The surface that the binder covers here is built mostly from helices, with loops along its edges. A greasy patch of tryptophan, leucine and alanine lies at its centre, while acidic and basic side chains stand around it. It belongs to RusA, an endodeoxyribonuclease from Cereibacter, of a family known for cutting Holliday junctions. The binder is a 75-residue minibinder with three helices. Nothing below was tested at the bench: the structures, and every effect on binding, are a model's predictions.

Target sequence, RusA: MTVAFPCRIELPWPPKELSPNARPHRMVLAKRKREYRADCAWLAKAACGKLNAQRAELRFTFRPPDRKGRDKDNMIASIKAGIDGLADALGVDDRRFEMDFEIGEPVKNGAVIVEVTPA

Starting binder sequence: EDELRRYMETMAKSFATYYLRSGGSAEDVLDSMAAIFRRRLRDTGDDTNDAIFDYYYARMQYRFRERIRRLRRRR

Structure prediction before any mutation:
Amino acid sequence: MTVAFPCRIELPWPPKELSPNARPHRMVLAKRKREYRADCAWLAKAACGKLNAQRAELRFTFRPPDRKGRDKDNMIASIKAGIDGLADALGVDDRRFEMDFEIGEPVKNGAVIVEVTPA
Amino acid sequence: EDELRRYMETMAKSFATYYLRSGGSAEDVLDSMAAIFRRRLRDTGDDTNDAIFDYYYARMQYRFRERIRRLRRRR
Repeated sequence: MTVAFPCRIELPWPPKELSPNARPHRMVLAKRKREYRADCAWLAKAACGKLNAQRAELRFTFRPPDRKGRDKDNMIASIKAGIDGLADALGVDDRRFEMDFEIGEPVKNGAVIVEVTPA
Repeated sequence: EDELRRYMETMAKSFATYYLRSGGSAEDVLDSMAAIFRRRLRDTGDDTNDAIFDYYYARMQYRFRERIRRLRRRR
């Protein structure tokens, strides 16, 4: 049961409260951040496990839930807690991530695909 | 629906592989899958009652255990 690289993680689309345009109650925002971080950490741990490396290359593909126009910088901001979760699970400081972001084809309910390669 | 079923089955297979790799608690793995899936239902705008969650959770547990049995038979 070895992991082949790049390993592929399918993250849930971030909850609406994590959007920089959202105005959630402070306690709801804190809860959603905690939940998303934990969920992304579990998904990364399950798919890739802890890396034997000090650096990692991450390629993110945003698959939005619809065809509405969306700001790429806002999508990146929305998953920041998830990136923290990836760092938790992979055992690599997020300052050591080399990250690339692209927008892919929409999919029902949305997804964020992450391809991870130890560097 | 087809997307939720695919999502549930993909996660169950991934976490089953993790369970066998890590030697961790099956209860912790199942609880984590349940929590992730319940939040997915909440965030997709489907106000699900407990019956819908229970249906998918039962299938998730089945696929998780079946994947473990299958992987244990491989050589």

Helices 1 and 2 of the binder supplied nearly all of the starting interface. In helix 1, F15 and Y18 packed against the target's W42 and its neighbours, R6 formed a salt bridge with the target's E10, and the side chain of R21 hydrogen-bonded to the backbone of K45 and A46. In helix 2, I36 lay against D39 and L43, R39 paired with D39, R42 paired with E35, and R40 reached the backbone of G110. This design was the first reference. Each candidate below was compared with the reference of the moment.

## Candidate 1: R6H, Y18P, R39N

The R6H, Y18P, R39N variant was dropped; it was predicted to bind the target far worse. All three mutations replaced working contacts: R6 had paired with the target's E10, Y18 had covered W42, K45 and A46, and R39 had paired with D39 while packing against E35. The model could not place the variant reliably on the target, so its new contacts are unknown. Proline fits poorly inside a helix, which may have contributed, but the three mutations were not separated.

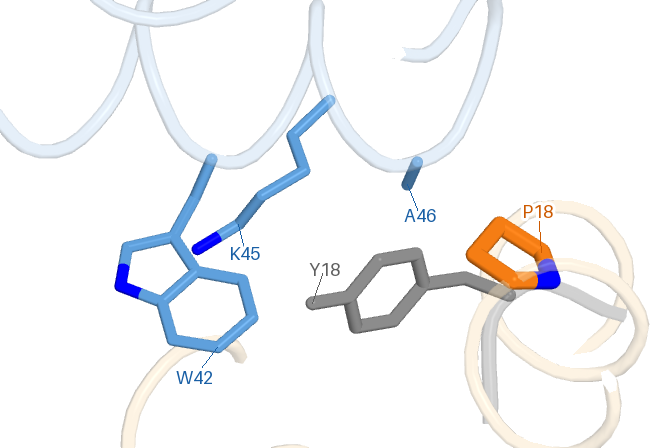
Y18P in the binder, with the old side chain gray, the new one orange and the target's W42, K45 and A46 blue, laid onto the earlier design's pose. Each close-up shows one of several predicted models, with close polar atoms joined by dashes; some don't hold up in repeat predictions, and the text doesn't count them.

## Candidate 2: R6N, I36R, R40W

Summary for R6N, I36R, R40W: a large predicted setback, and the reference stood. In helix 1, R6 had held the target's E10. In helix 2, I36 had rested on D39 and L43, and the side chain of R40 had hydrogen-bonded to the backbone of G110. Again no dependable binding arrangement emerged. A likely contributor was I36R, which put a charge where a greasy side chain had met L43.

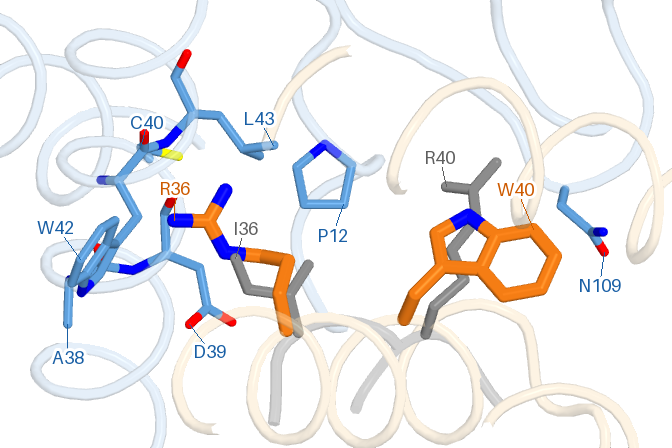
I36R and R40W in the binder, laid onto the earlier design's pose, with the target's P12, A38, D39, C40, W42, L43 and N109.

## Candidate 3: F15A, R21L, R39Q

Annotation for the binder: F15A, R21L and R39Q together made it bind the target far worse, according to the model, and they were not kept. F15, in helix 1, had filled the space over W42, L43 and A46. R21, further along that helix, had hydrogen-bonded to the backbone of K45 and A46, and R39 had paired with D39. No trustworthy pose was found. Alanine is much smaller than phenylalanine, so F15A probably left part of the greasy patch uncovered.

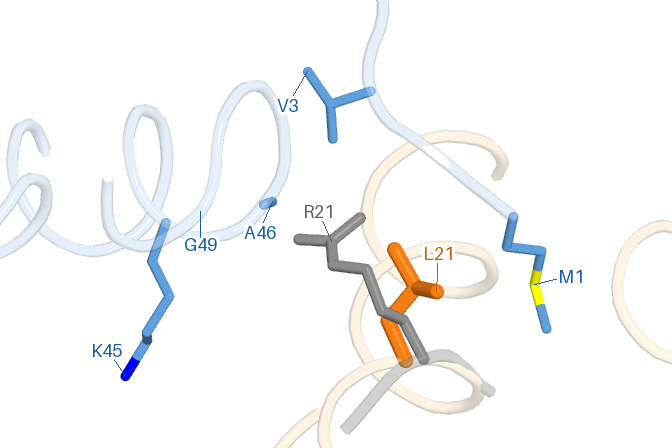
R21L in the binder, laid onto the earlier design's pose, with the target's M1, V3, K45, A46 and G49.

## Candidate 4: E1I, D28E, I36L

It is binding to the target that was assessed for the E1I, D28E, I36L variant, and it was predicted to bind far less strongly than the reference, which was retained. I36L kept its contacts with D39 and L43, and D28E, in helix 2, improved a slight touch on W42 to real packing. E1I, in the loop before helix 1, lost the salt bridge to the target's K108, presumably because isoleucine carries no charge. Elsewhere, R21 lost its hydrogen bond to the A46 backbone and R40 lost its bond to G110.

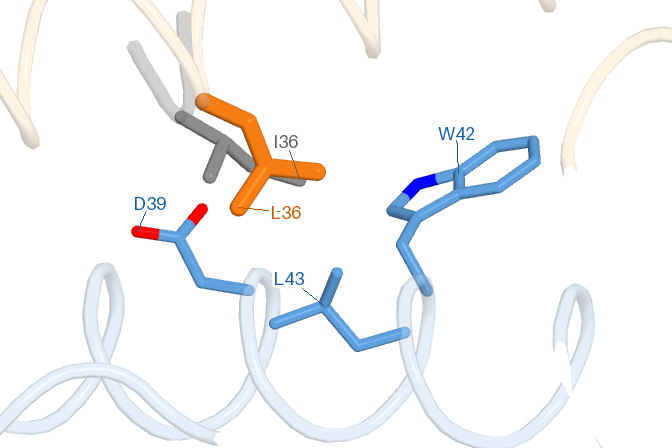
I36L in the binder, with the target's D39, W42 and L43.

## Candidate 5: T10R, S32A, Q61R

T10R, S32A and Q61R are worth a look, because together they improved predicted binding to the target. All three were carried forward into a new reference. T10, in helix 1, had touched nothing; R10 formed a salt bridge with the target's E10, as expected of opposite charges. The binder's R6 lost its own bridge to that residue, while Y7 came to rest against it. In helix 2, S32A gave up a hydrogen bond to W42 but still packed there. Q61R, in helix 3, made no lasting contact before or after. The gain belongs to the set, since no mutation was tested alone.

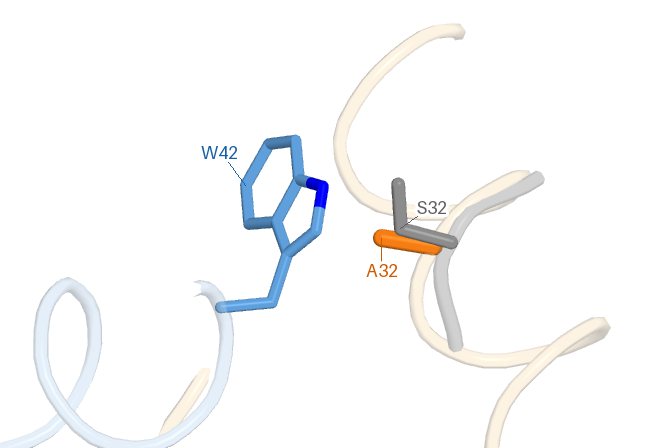
S32A in the binder, with the target's W42.

## Candidate 6: S14H, R21L, A32L

The S14H, R21L, A32L variant showed greatly reduced predicted binding to the target, and the reference was unchanged. S14, in helix 1, had only brushed A46 and A47, and A32 had sat against W42. R21 had packed against V3 as well as hydrogen-bonding to the backbone of K45 and A46. The variant had no reliable pose. Leucine's side chain cannot form hydrogen bonds, so R21L plausibly removed an anchor, but two larger side chains had arrived at the same time.

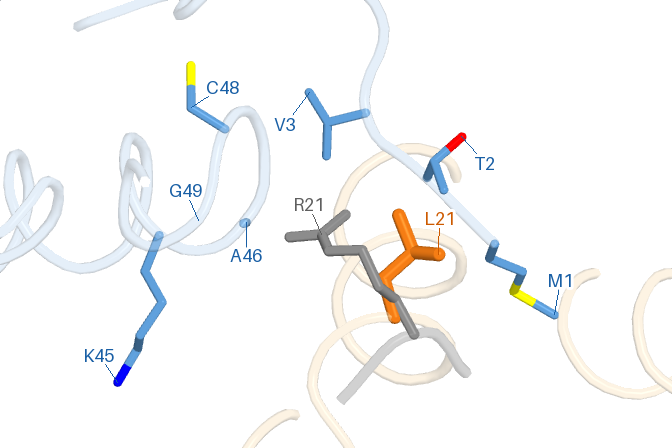
R21L in the binder, laid onto the earlier design's pose, with the target's M1, T2, V3, K45, A46, C48 and G49.

## Candidate 7: D2P, S14T, L20E

The D2P, S14T, L20E variant brought no predicted gain and no loss, so it was not adopted. D2P, in the loop before helix 1, met nothing on the target before or after. S14T turned a light touch on A46 and A47 into fuller packing, probably because threonine carries an extra methyl group. L20E, near the end of helix 1, still rested against M1 despite its new charge.

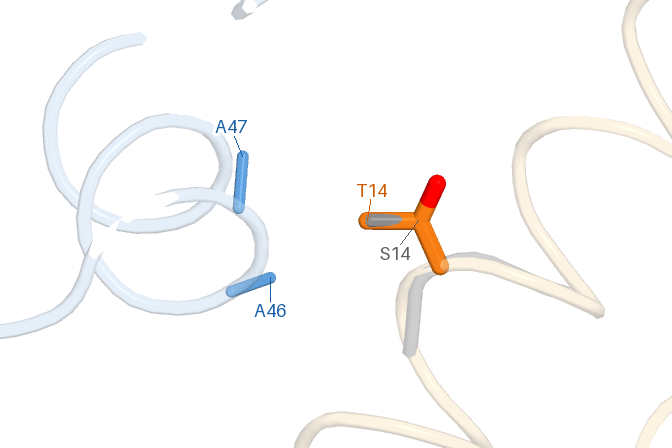
S14T in the binder, with the target's A46 and A47.

## Candidate 8: L4K, S14E, R40H

Summary for L4K, S14E, R40H: a neutral change by prediction, and the reference stayed in place. R40 had packed against P12 and N109 and hydrogen-bonded to the backbone of N109 and G110; H40 kept only a faint touch on N109. L4K, in helix 1, lost its slight contact with N109, and S14E grazed A46 alone. R10 added packing to its salt bridge with the target's E10, while Y7 left that residue and R21 left V3. The contacts do not explain why so much could be lost at no predicted cost.

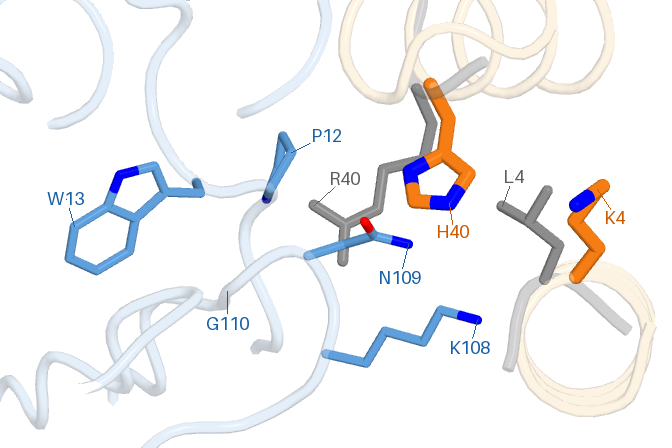
R40H and L4K in the binder, with the target's P12, W13, K108, N109 and G110.

## Candidate 9: L20F, A32I, R39H

Annotation for the binder: L20F, A32I and R39H together were predicted to make it bind the target far worse, and none was kept. L20 had lain against M1, and A32 against W42. R39, in the middle of helix 2, had packed against E35 and formed a salt bridge with D39. The model settled on no dependable pose. Histidine is mostly uncharged at neutral pH, so R39H probably weakened the pairing with D39.

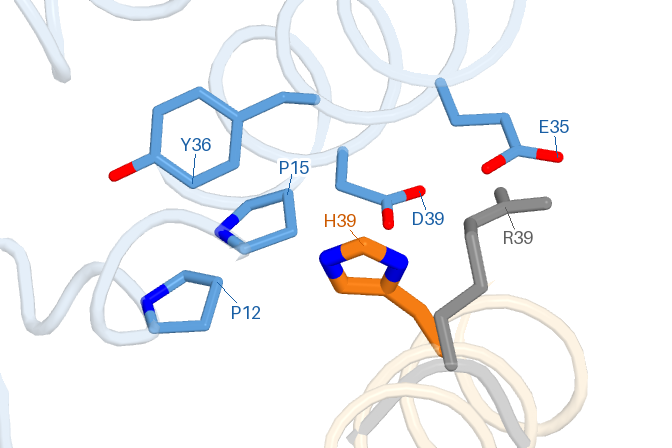
R39H in the binder, laid onto the earlier design's pose, with the target's P12, P15, E35, Y36 and D39.

## Candidate 10: Y7W, L20A, R40K

It is binding to the target that was assessed for the Y7W, L20A, R40K variant, which was predicted to bind less strongly than the reference; the reference was kept. Y7W preserved the contact with the target's E10. L20A lost M1, probably because alanine is too short to reach it. K40 still hydrogen-bonded to the backbone of G110 but gave up P12 and N109. New packing of M11 on L43 and of V29 on W42 did not make up the difference.

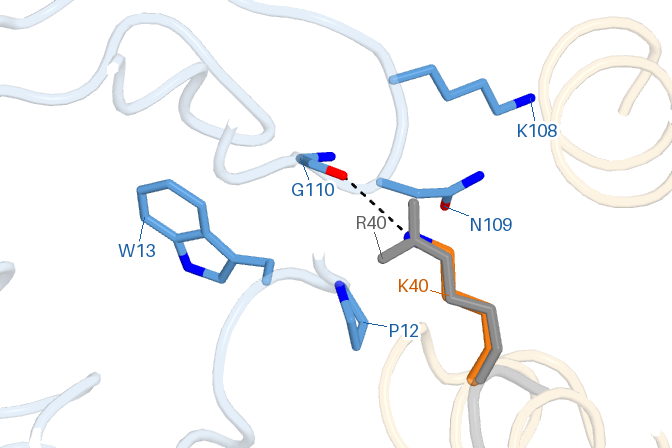
R40K in the binder, with the target's P12, W13, K108, N109 and G110.

## Candidate 11: L20R, R40W, R42G

L20R, R40W and R42G are worth a look, because together they were predicted to impair binding to the target severely. The reference held. W40 covered L11, P12, N109 and A111, and its backbone hydrogen-bonded to N109. Against that, L20R lost M1, and R42G lost its packing on R32 and its salt bridge with E35, as expected of a residue with no side chain. R21, D43 and T44 also lost V3, P15 and N109 respectively, and R10 came close to the target's like-charged R8.

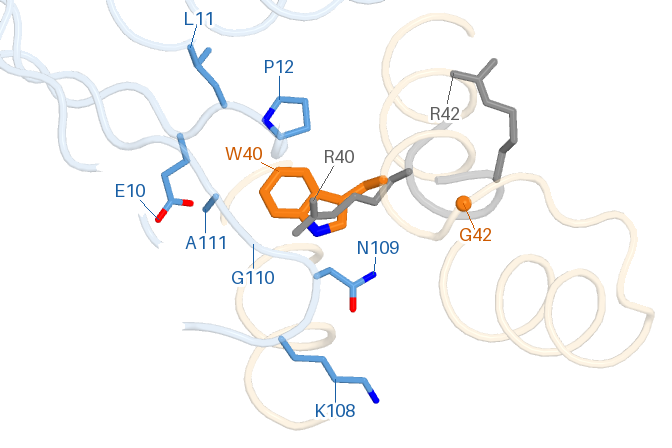
R40W and R42G in the binder, with the target's E10, L11, P12, K108, N109, G110 and A111.

## Candidate 12: L4A, Y18L, R40K

The L4A, Y18L, R40K variant showed much reduced predicted binding to the target and was set aside. L18 still packed against W42, K45 and A46, just as Y18 had. L4A lost its faint touch on N109, K40 only grazed N109 and G110, and R21 came away from V3. These losses seem modest beside so large a predicted drop, and the contacts do not fully explain it.

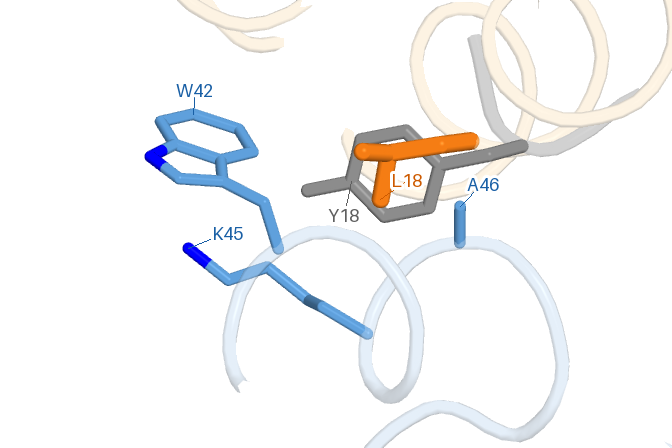
Y18L in the binder, with the target's W42, K45 and A46.

## Candidate 13: Y7L, R10L, R42Q

The Y7L, R10L, R42Q variant was dropped, as it was predicted to bind the target far worse. Y7L lost the target's E10, and R10L merely brushed it, although the binder's R6 took up the salt bridge again. Q42 lost both R32 and E35; an uncharged side chain cannot form a salt bridge, which probably mattered here. S14 and V29 gained packing on A46 and W42, but R21 lost V3 and R40 lost its contacts with N109.

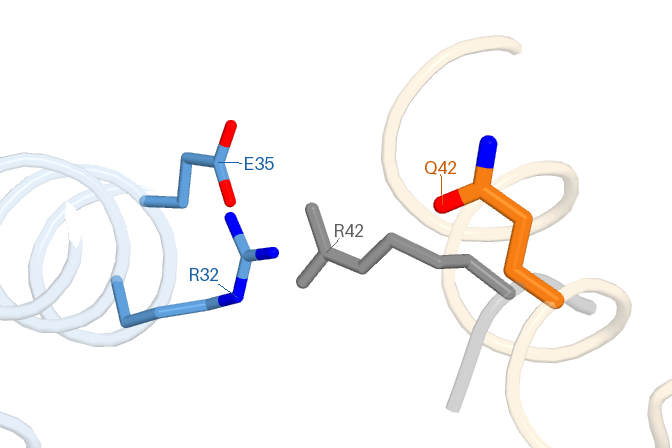
R42Q in the binder, with the target's R32 and E35.

## Candidate 14: R38Y, R42E, R73A

Summary for R38Y, R42E, R73A: a severe setback by prediction, with the reference left as it was. R38Y, in helix 2, and R73A, in helix 3, touched nothing on the target before or after. R42E reversed the charge facing E35 and lost all contact there, probably because like charges repel. R39 formed a salt bridge with E35 in its place, yet L20 lost M1 and D43 lost P15.

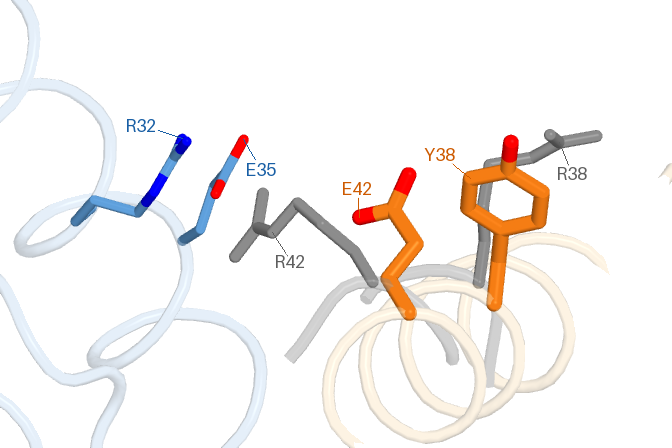
R42E and R38Y in the binder, with the target's R32 and E35.

## Candidate 15: S14T, N49S, R75Q

Annotation for the binder: S14T, N49S and R75Q together were predicted to make it bind the target better, and all three were carried forward into a new reference. T14 packed against A46 and A47, where S14 had only touched them, which fits threonine's slightly larger, greasier side chain. N49S, in a loop, had no contact before or after, and R75Q, at the tail, gained a faint one with M1. S14T had made the same contacts in candidate 7 without a predicted gain, so it cannot be given sole credit.

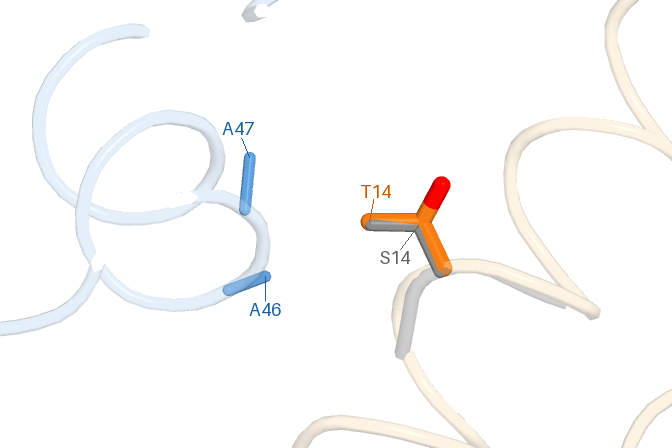
S14T in the binder, with the target's A46 and A47.

## Candidate 16: E3V, R42L, L71Q

It is binding to the target that was assessed for the E3V, R42L, L71Q variant, and the model expected it to bind far less strongly than the reference, which remained. E3V, in helix 1, kept only a trace of its packing on K108, perhaps because valine is shorter and uncharged. R42L lost R32 and E35, though R39 now paired with E35. L71Q, in helix 3, still lay against M1. R40 lost P12 and N109.

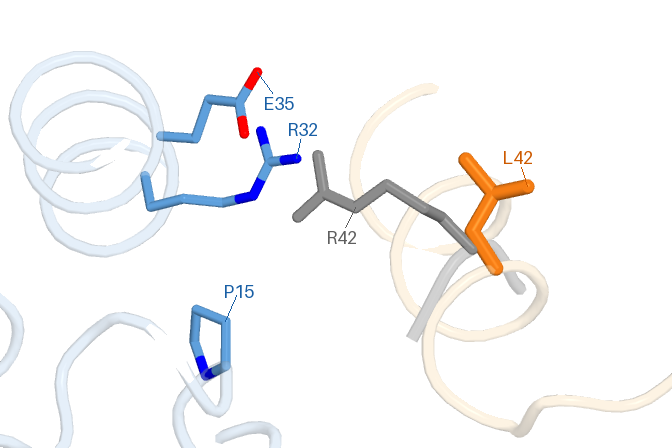
R42L in the binder, with the target's P15, R32 and E35.

## Candidate 17: T14D, D28T, L71T

T14D, D28T and L71T are worth a look, because together they were predicted to impair binding to the target badly; the reference stood. D14 still packed against A46 and A47, and D28T strengthened the contact with W42. L71T reduced the packing on M1 to a light touch, as a shorter side chain might. E3 gained V107, but R21 lost V3, R40 lost N109, and R10 drew near the target's R8.

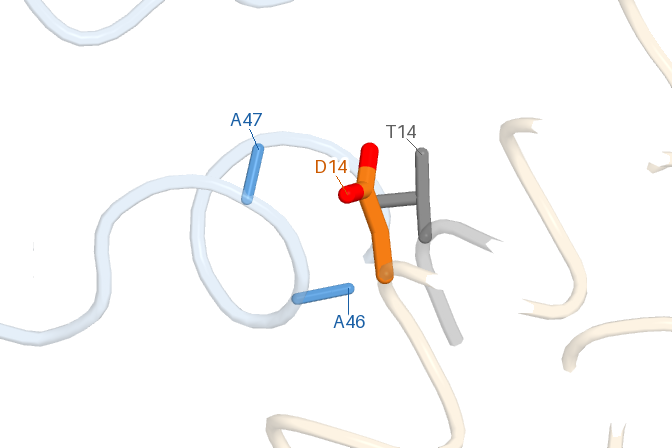
T14D in the binder, with the target's A46 and A47.

## What this target wants from a binder

The best design overall was candidate 15, which carries T10R, S32A and Q61R together with S14T, N49S and R75Q. It was predicted to bind better than the starting design.

Final binder sequence: EDELRRYMERMAKTFATYYLRSGGSAEDVLDAMAAIFRRRLRDTGDDTSDAIFDYYYARMRYRFRERIRRLRRRQ

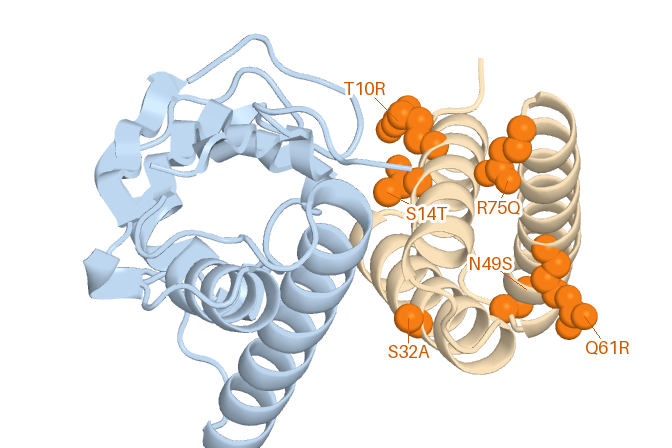
The whole final complex, with the target pale blue, the binder pale orange and the side chains that differ from the start shown as orange spheres.

The predictions favor a binder whose first two helices cover the greasy centre and pair with the charges around it. Over W42, L43 and A46, they favor keeping the aromatic F15 and Y18, with I36 beside them. Replacing any of these came with a large predicted loss, even when leucine kept the same contacts at 18 or 36. Small side chains suit positions 14 and 32: threonine at 14 and alanine at 32 are in the best design, while the bulkier swaps to histidine at 14, and to leucine or isoleucine at 32, all came in failed sets.

Around the edge, arginine is the safest choice at 39 and 42, facing the target's D39 and E35. Every substitute tried at either position came with a large predicted loss. R21 also looks worth keeping for its hydrogen bonds to the K45 and A46 backbone, and R10 for its pairing with the target's E10. Position 40 is less clear: histidine was tolerated in one set, while lysine and tryptophan appeared only in sets that did worse. Position 20 tolerated glutamate, which still reached M1, but alanine, arginine and phenylalanine all came in losing sets.

What to avoid, then, is trimming the aromatic core, crowding position 32, or removing the positive charges that face the target's acids. Because mutations always arrived in threes, these lessons describe positions that look sensitive, not proven single causes.